The sequence of the target, a bacterial 3-oxoacyl-[acyl-carrier-protein] reductase, was: MVNDVAAEFGGLSVLVANAGVYPQARLADLDDDQIDFIFDVNVKGMMHVVQAATPALRESGRGRIVVTSSITGNITGHPGWSHYGATKAAQMGFIRSAAMELARDKITVNAVMPGNIVTPGLKALGDAYIAEMAKAVPLGMLGEATDVGEAVAYLASDGARYVTGQSIVVDGGQILPEGPDALAEM

The starting design, a 67-residue minibinder, was: RRKKRIIIITPDGGLSIAEVDDGDDISAPPDAILVVLYVDDDDDDDDAFAFSLAIALVLRRRRRRSR

Structure prediction before any mutation:
């Protein structure tokens, strides 16, 4: 397969690495195949995409890499997702070193950390289910993918040229409560 | 082999979707935006794709407004 970089007019300006699967497995049931799978997709897959896009991003002279991480594993934890959380934290470690290596190419490397975001599968469970999840969020609602997209758009913009190796949490305040009583006191 | 799905946004605002094998090089027009996700054979791929598409559409809209 030939990677044709358009040398006359610059290269790729923005890469969004949105690789992520989140199969559930309790720690007691987690096996090596499940661990290998999620690391292959979420960690190695991310690294390979960044490696593949770097020549084109370099050619643009203003490249942007944005990785979709998560609040899970970086800040919060959830039963059944210990392997997922590990991969999302590993992505943040990668971002910091990659940002150093790519800085002289004028490429920035950042992440977004979404909280609870509505998906088609979640909508299919019904409004009552979503409303119950929203109780854990200080803004009282789940996010939309477009809310994450706006943070990505900022990190991809010319206005973010001095932001690298960083992350933006997009969670409606989900990480902030110290417990259910704090939410009840609102 | 795992496959990846790529949403490509061109400078003129065109949007296309490609599926390539993991490990293949990625080709894109100049000044493109790429949103990349990995494709699994499971139904969970629909949610991941919808999420990625929503992000891509925001990026396309913002590029149009920024000149």
């Amino acid at each position: 397969m030939v990677n044709d970089v358009a040398a006359e007019f610059g290269g790729l300006s923005v890469l969004v690495a949105n690789a992520g699967v989140y199969p559930q497995a309790r720690l007691a049931d987690l096996d090596d195949d499940q661990i290998d799978f999620i690391f292959d997709v979420n960690v190695k897959g991310m690294m390979h995409v960044v490696q593949a896009a770097t020549p084109a991003l370099r050619e643009s002279g203003r490249g942007r890499i944005v990785v979709t991480s998560s609040i899970t594993g970086n800040i919060t934890g959830h039963p059944g997702w210990s392997h997922y959380g590990a991969t999302k934290a590993a992505q943040m470690g990668f971002i910091r070193s990659a940002a150093m290596e790519l800085a002289r190419d004028k490429i920035t490397v950042n992440a977004v950390m979404p909280g609870n975001i509505v998906t088609p599968g979640l909508k299919a469970l019904g409004d009552a289910y979503i409303a119950e999840m929203a109780k854990a969020v200080p803004l009282g609602m789940l996010g939309e993918a477009t809310d994450v997209g706006e943070a990505v758009a900022y990190l991809a913009s010319d206005g973010a040229r001095y932001v690298t190796g960083q992350s933006i949490v997009v969670d409606g305040g989900q990480i902030l409560p110290e417990g259910p009583d704090a939410l009840a006191e609102m | 082999r795992r496959k990846k799905r790529i949403i490509i946004i061109t400078p003129d605002g065109g949007l296309s979707i490609a599926e390539v094998d993991d490990g293949d090089d990625i080709s894109a027009p100049p000044d493109a935006i790429l949103v990349v996700l990995y494709v699994d054979d499971d139904d969970d791929d629909d949610d991941a794709f919808a999420f990625s598409l929503a992000i891509a559409l925001v990026l396309r809209r913002r590029r149009r407004r920024s000149r």

The site had two main parts. The binder's third strand paired with the target's backbone at Val14, Val16 and Asn18, while its helix lay across the target's Thr119 to Gly121 loop and the helical face from Ala145 to Ala153. Every structure and binding effect described here was computed, not measured. Replacements were always made in the binder, and each variant was compared with the parent sequence, the best design up to that point.

The first variant was Asp22Tyr/Asp47Lys. Asp22 had only grazed the target's His48, whereas Asp47 hydrogen-bonded to the target's Thr119 and Gly121 backbone. This variant was predicted to leave the binder far less able to bind. Neither new residue held a steady contact, and binder Ala50 and Ala54 lost their packing. Lysine cannot accept hydrogen bonds as aspartate does, which may have loosened the helix.

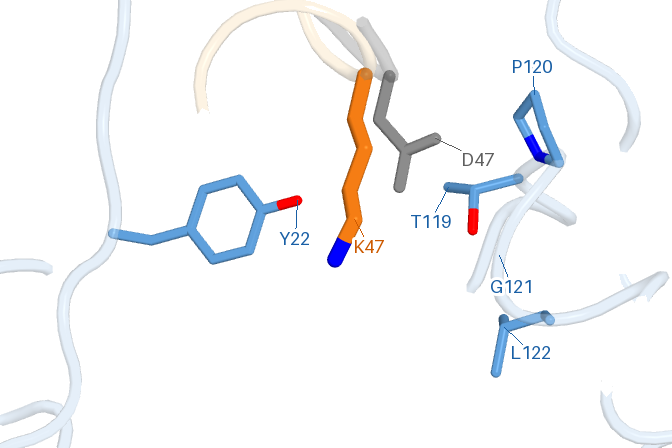
Asp47Lys near the target's Thr119, Pro120 and Gly121, with the old side chain gray, the new one orange and target residues blue. Throughout, dashed lines are the polar contacts of just the one model drawn; a bond that most other predictions lack is treated as absent in the text.

Asp22Ala/Val58Tyr changed the same peripheral aspartate and a valine resting on the target's Thr146, Gly149 and Glu150. Its computed binding was far weaker than that of the parent sequence. No reliable bound arrangement emerged. A glycine lets two helices approach closely, so tyrosine may have been too large for this spot.

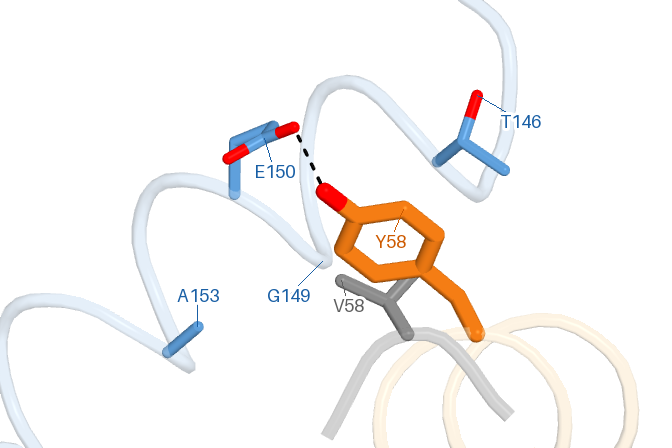
Val58Tyr beside the target's Thr146, Gly149 and Glu150.

In Asp22Ser/Ser52Thr, the second replacement altered a serine hydrogen-bonded to the target's Asn18. The variant was expected to keep roughly the same affinity, and the parent sequence stayed. Threonine's hydroxyl preserved the bond, while Ser22 merely brushed the target's Met1. This tolerance at position 22 suggested that Lys47 and Tyr58 had caused the earlier losses, without proving it.

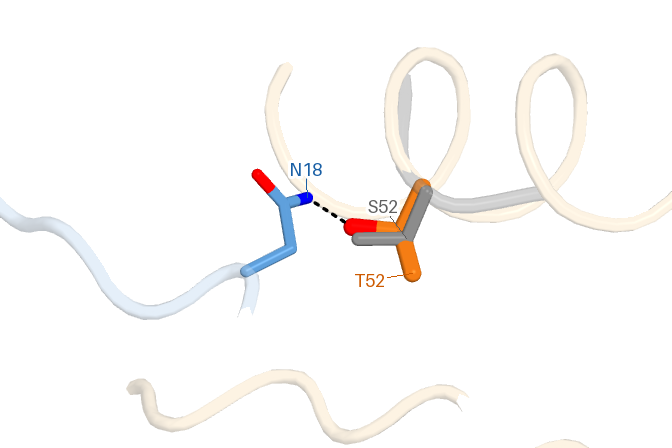
Ser52Thr beside the target's Asn18.

Ile26Val/Leu34Ala shortened a loop residue that skimmed the target's Ala52 and a strand residue packed against the target's Leu12 and Leu15. Next to the parent sequence, it was predicted to bind better, and it became the new parent. Ala34 gave up Leu15 but kept the strand pairing. Val26 formed backbone hydrogen bonds with the target's Glu8 and Gly10, and binder Ala28 took over a bond to the target's Gly11 from Asp31. The gain may have come from this resettled loop.

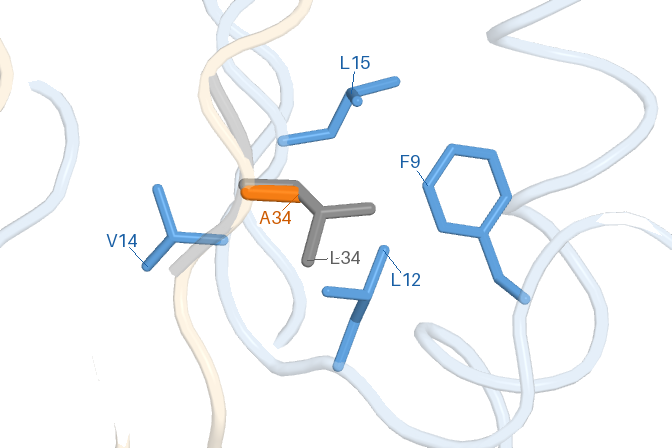
Leu34Ala among the target's Phe9, Leu12, Val14 and Leu15.

Ala54Ile/Arg61Glu returned to the helix, where Ala54 touched the target's Ala145 and Arg61 formed a salt bridge with the target's Glu150. The modelled interaction was weakened. Ile54 reached the target's Thr146 as well, but Glu61 had no lasting partner. Turning an attraction to Glu150 into a repulsion was the likelier cost.

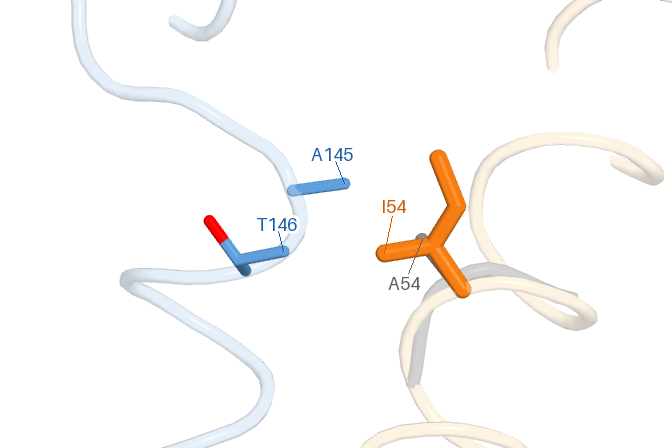
Ala54Ile beside the target's Ala145 and Thr146.

Asp40Asn/Phe51Ile replaced a loop residue lying on the target's Phe37 and a ring nestled among the target's Ile117, Ala145 and Val148. The binder bearing this pair was predicted to stick less well than the parent sequence. Asn40 kept its contact, but Ile51 touched only the target's Thr119. Isoleucine was probably too short to fill the ring's hydrophobic space.

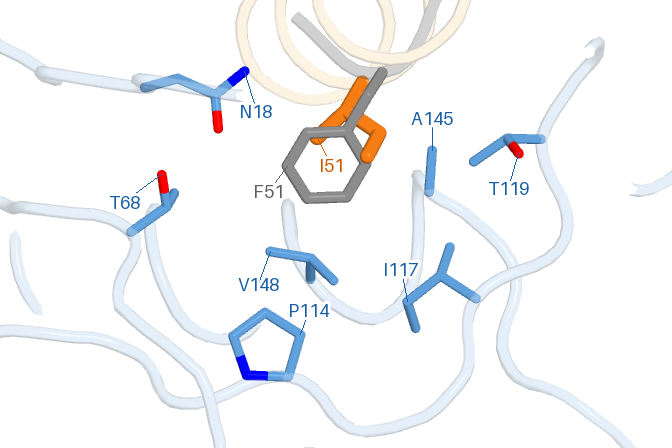
Phe51Ile among the target's Ile117, Thr119, Ala145 and Val148.

Next came Val36Thr/Arg62Phe. Val36 sat in the paired strand against the target's Val49, and Arg62 bridged to the target's Glu150 while lying on Ala153. Computation suggested a binder far less able to hold the target. Thr36 added hydrogen bonds and Phe62 still covered Ala153, but the salt bridge was gone. That loss, or a hydroxyl placed in greasy surroundings, could have outweighed the extra bonds.

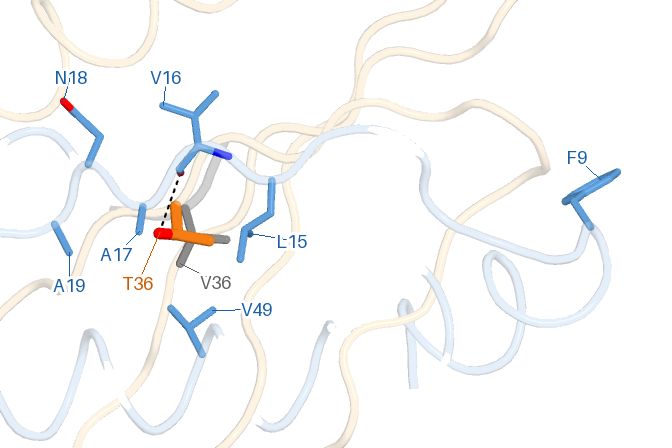
Val36Thr near the target's Val16, Asn18, Ala19 and Val49.

Arg2Val/Asp24Glu/Asp31Glu/Arg62Ile altered four charged residues. Arg2 and Arg62 paired with the target's Asp40 and Glu150, Asp31 hydrogen-bonded to its Ser13, and Asp24 grazed its Ala7 and Glu8. Binding was assessed computationally as weaker than that of the parent sequence. The binder shifted, both salt bridges vanished, and neither glutamate found a steady partner. Hydrophobic contacts from Val2 to the target's Phe37 and from Ile62 to its Ala153 apparently did not compensate.

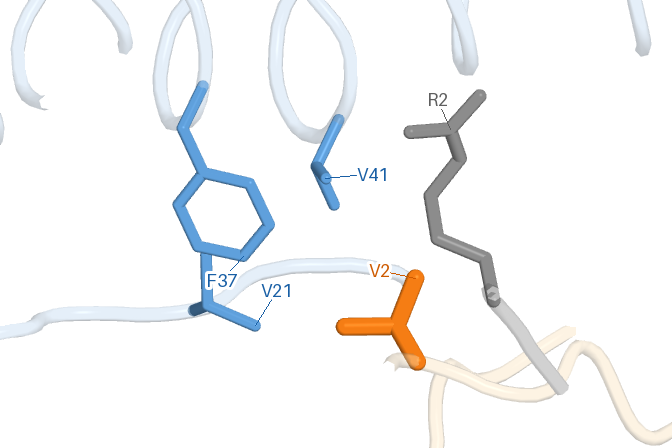
Arg2Val near the target's Phe37 and Val41, with the old binder laid onto the new pose.

In Asp25Leu/Tyr38Pro, the aspartate had hovered by the target's Ala7 and Glu8, and the tyrosine had lain on its Val41 and Gly45. This variant was expected to gain affinity and was carried forward. Leu25 packed against the target's Val5, Phe9, Ala52 and Ala53, and Pro38 against its Ala19 and Val41. Trading a charge near Glu8 for hydrophobic contact was a plausible benefit, though proline may also have helped by stiffening the strand's end.

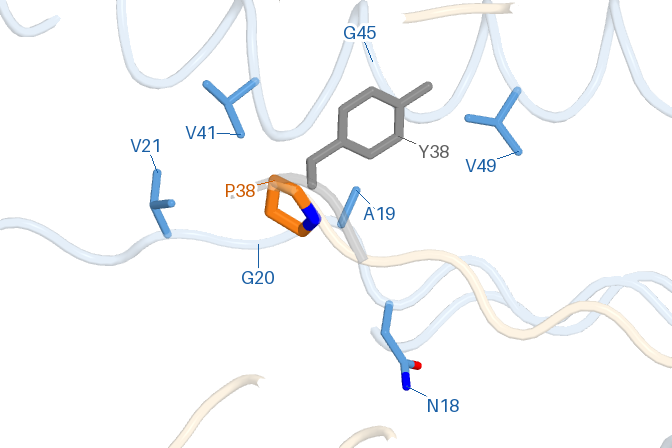
Tyr38Pro near the target's Ala19, Val41 and Gly45.

Asp31Gly/Leu37Arg/Val39Leu/Ser52Asp followed. Asp31 had bonded to the target's Gly11, Ser13 and Arg62. Leu37 barely reached the target's Asn18, Ser52 hydrogen-bonded to it, and Val39 had no steady contact. Against the parent sequence, the variant bound better in the prediction, so all four replacements were kept. Arg37 and Asp52 both packed on and hydrogen-bonded to Asn18, Gly31 held Ser13 through its backbone, and Leu39 stayed unengaged. Binder Lys4 also gained a salt bridge with the target's Glu8, and Ile6 met its Phe9. Fuller contact around Asn18 may have helped, but no replacement could be credited alone.

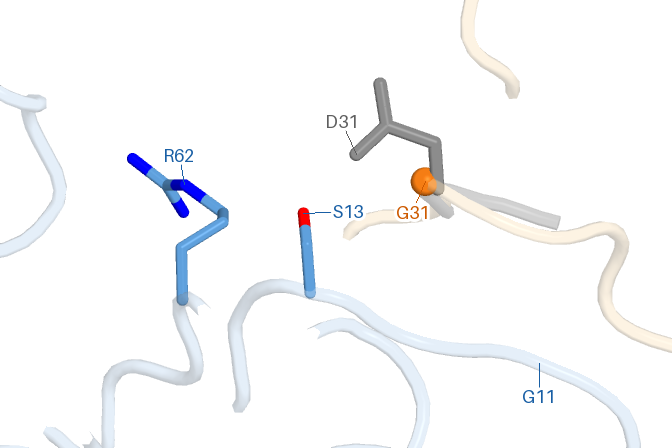
Asp31Gly near the target's Gly11, Ser13 and Arg62.

Pro30Lys/Val35Gln/Arg37His/Ile55Thr changed a proline skimming the target's Gly11 and Leu12, a valine on its Val16, the arginine at its Asn18, and an isoleucine on its Gly149 and Val152. The predicted interaction was greatly weakened. Lys30 remained marginal and Gln35 extended to Asn18, but His37 lost the hydrogen bond and Thr55 lost Val152. The Lys4 salt bridge also broke. Polar side chains at 35 and 55 probably suited their hydrophobic neighbors poorly.

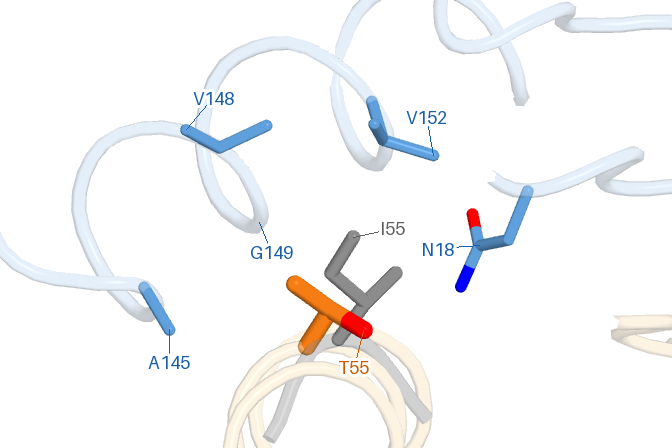
Ile55Thr near the target's Ala145, Gly149 and Val152.

Gly31Trp/Arg62Tyr put aromatic rings in place of the glycine bonded to the target's Ser13 and the arginine paired with its Glu150. The resulting binder was modelled as sticking less well than the parent sequence. Trp31 packed on the target's Phe9, Ser13 and Arg62, and Tyr62 hydrogen-bonded to Glu150. However, the salt bridges from binder positions 4 and 62 were lost, which the added packing seemingly could not offset.

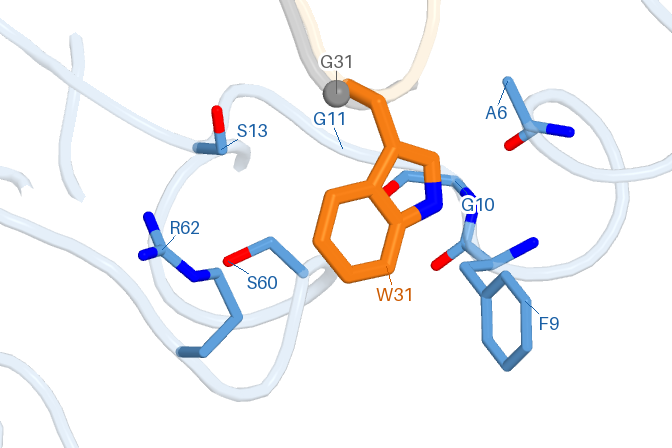
Gly31Trp near the target's Phe9, Gly11, Ser13 and Arg62.

In Lys4Arg/Asp24Gln/Ala50His/Asp52Asn, Lys4 had paired with the target's Glu8 and Asp24 had grazed it, while Ala50 touched the target's Pro120 and Asp52 held its Asn18. These replacements were predicted to leave the binder much less able to bind. His50 and Asn52 kept their partners, but the binder moved, Gln24 remained marginal, and positions 2 and 4 lost their salt bridges. Histidine's bulk against Pro120 was one possible cause of the shift.

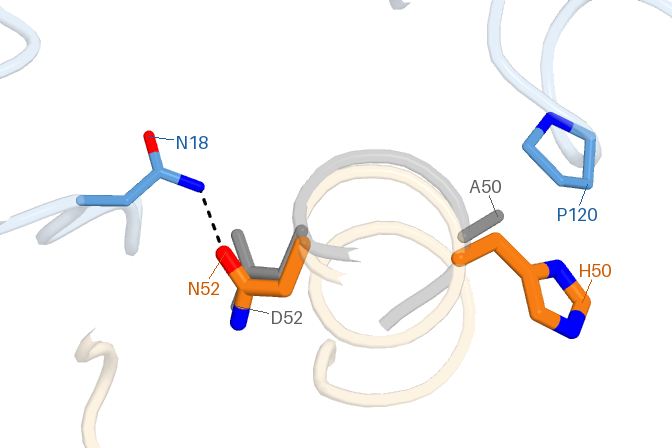
Asp52Asn and Ala50His with the target's Asn18 and Pro120.

Ala50Glu/Leu59Phe enlarged that same alanine and a leucine packed on the target's Val152 and Ala153. Its computed binding was far weaker than that of the parent sequence. The binder could not be placed with confidence, so its contacts offered no explanation. Either larger side chain might have kept the helix from seating.

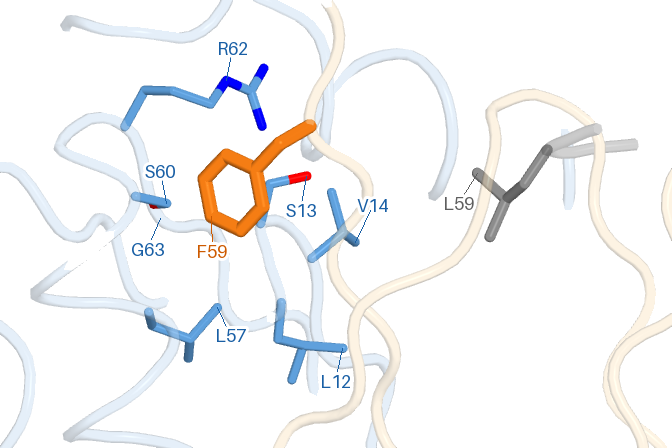
Leu59Phe near the target's Leu12, Ser13 and Val14, with the variant laid onto the earlier design's pose.

Ile6Val/Ala18Glu involved the binder's first two strands, where Ile6 packed on the target's Phe9 and Ala18 had no steady target contact. The variant was expected to gain affinity and became the parent sequence. Val6 only brushed Phe9, Glu18 made no steady contact, and binder Val26 lost its bond to the target's Gly10. The contacts did not explain the improvement.

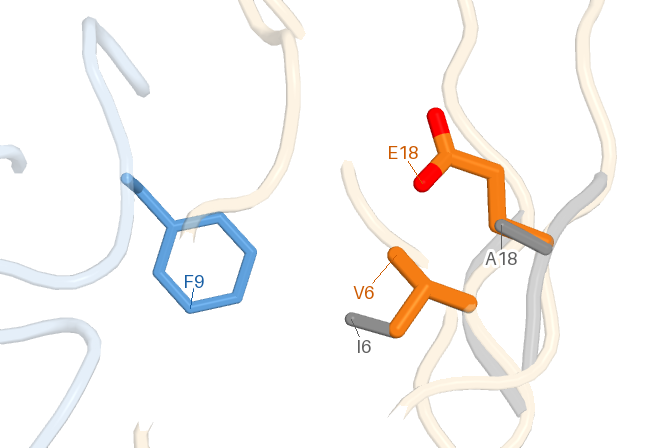
Ile6Val and Ala18Glu, shown with the target's Phe9.

Ile8Lys/Arg62Tyr combined a position lacking steady target contact with the arginine that bridged to the target's Glu150. Next to the parent sequence, it was predicted to bind worse. Lys8 stayed unengaged, Tyr62 again offered a neutral hydrogen bond in place of the salt bridge, and binder Lys4 lost the target's Glu8. The charge at 62 probably mattered, although Lys8 could have disturbed the binder's own fold.

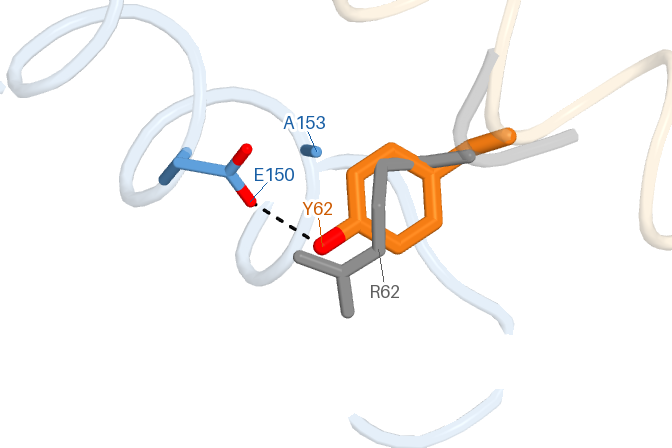
Arg62Tyr beside the target's Glu150 and Ala153.

Ala28Gln/Ile55Glu replaced an alanine whose backbone bonded to the target's Gly11 and the isoleucine on its Gly149 and Val152. The modelled interaction was severely weakened. No dependable complex was obtained. Burying a carboxylate on this nonpolar patch would be costly, consistent with the earlier threonine variant, but Gln28 could not be excluded as a cause.

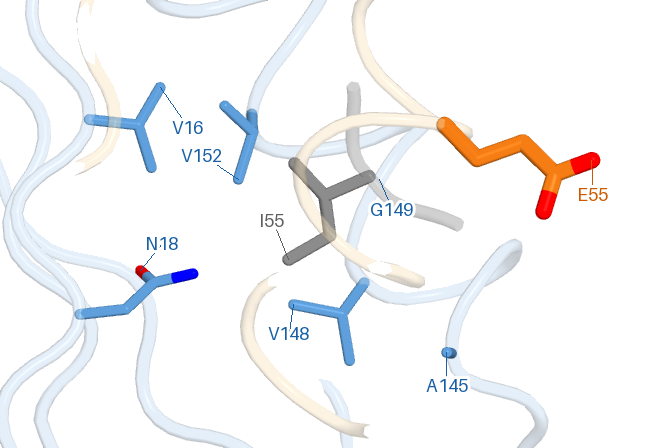
Ile55Glu near the target's Gly149 and Val152, with the variant laid onto the earlier design's pose.

The best design overall carried Ile6Val/Ala18Glu/Asp25Leu/Ile26Val/Asp31Gly/Leu34Ala/Leu37Arg/Tyr38Pro/Val39Leu/Ser52Asp. It was predicted to bind far better than the starting design, with a confidently modelled interface.

Its sequence was: RRKKRVIIITPDGGLSIEEVDDGDLVSAPPGAIAVVRPLDDDDDDDDAFAFDLAIALVLRRRRRRSR

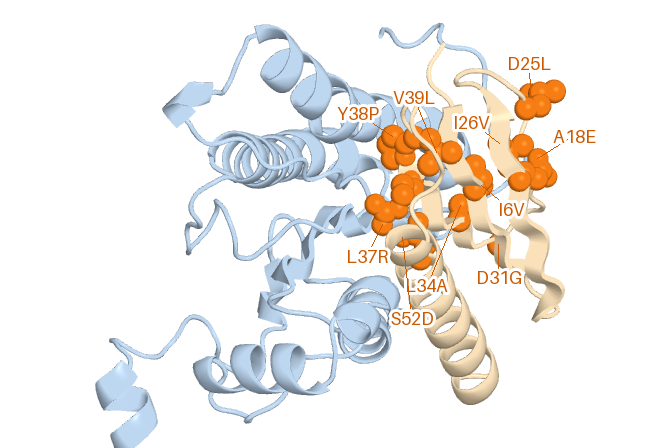
The whole final complex, with the target pale blue, the binder pale orange and side chains that differ from the start as orange spheres.

The predictions favored a binder whose residues 32 to 36 paired with the target's backbone from Ser13 to Asn18, with nonpolar side chains at 35 and 36. Around that strand, they favored leucine at 25, small residues at 26, 31 and 34, proline at 38, and hydrogen-bonding Arg37 and Asp52 at the target's Asn18. On the binder's helix, they favored Asp47 at the target's Thr119 loop, small residues at 50 and 54, and Phe51, Ile55, Val58 and Leu59 fitted to the face from Ala145 to Ala153. Positive charges completed the interface, with binder Arg2 at the target's Asp40, Lys4 at its Glu8, and Arg61 and Arg62 at its Glu150. Because replacements always came in groups, these preferences remained inferences. The changes that the predictions most consistently disfavored were removing those salt bridges, adding bulk where the helix lay close, and putting polar groups on hydrophobic patches.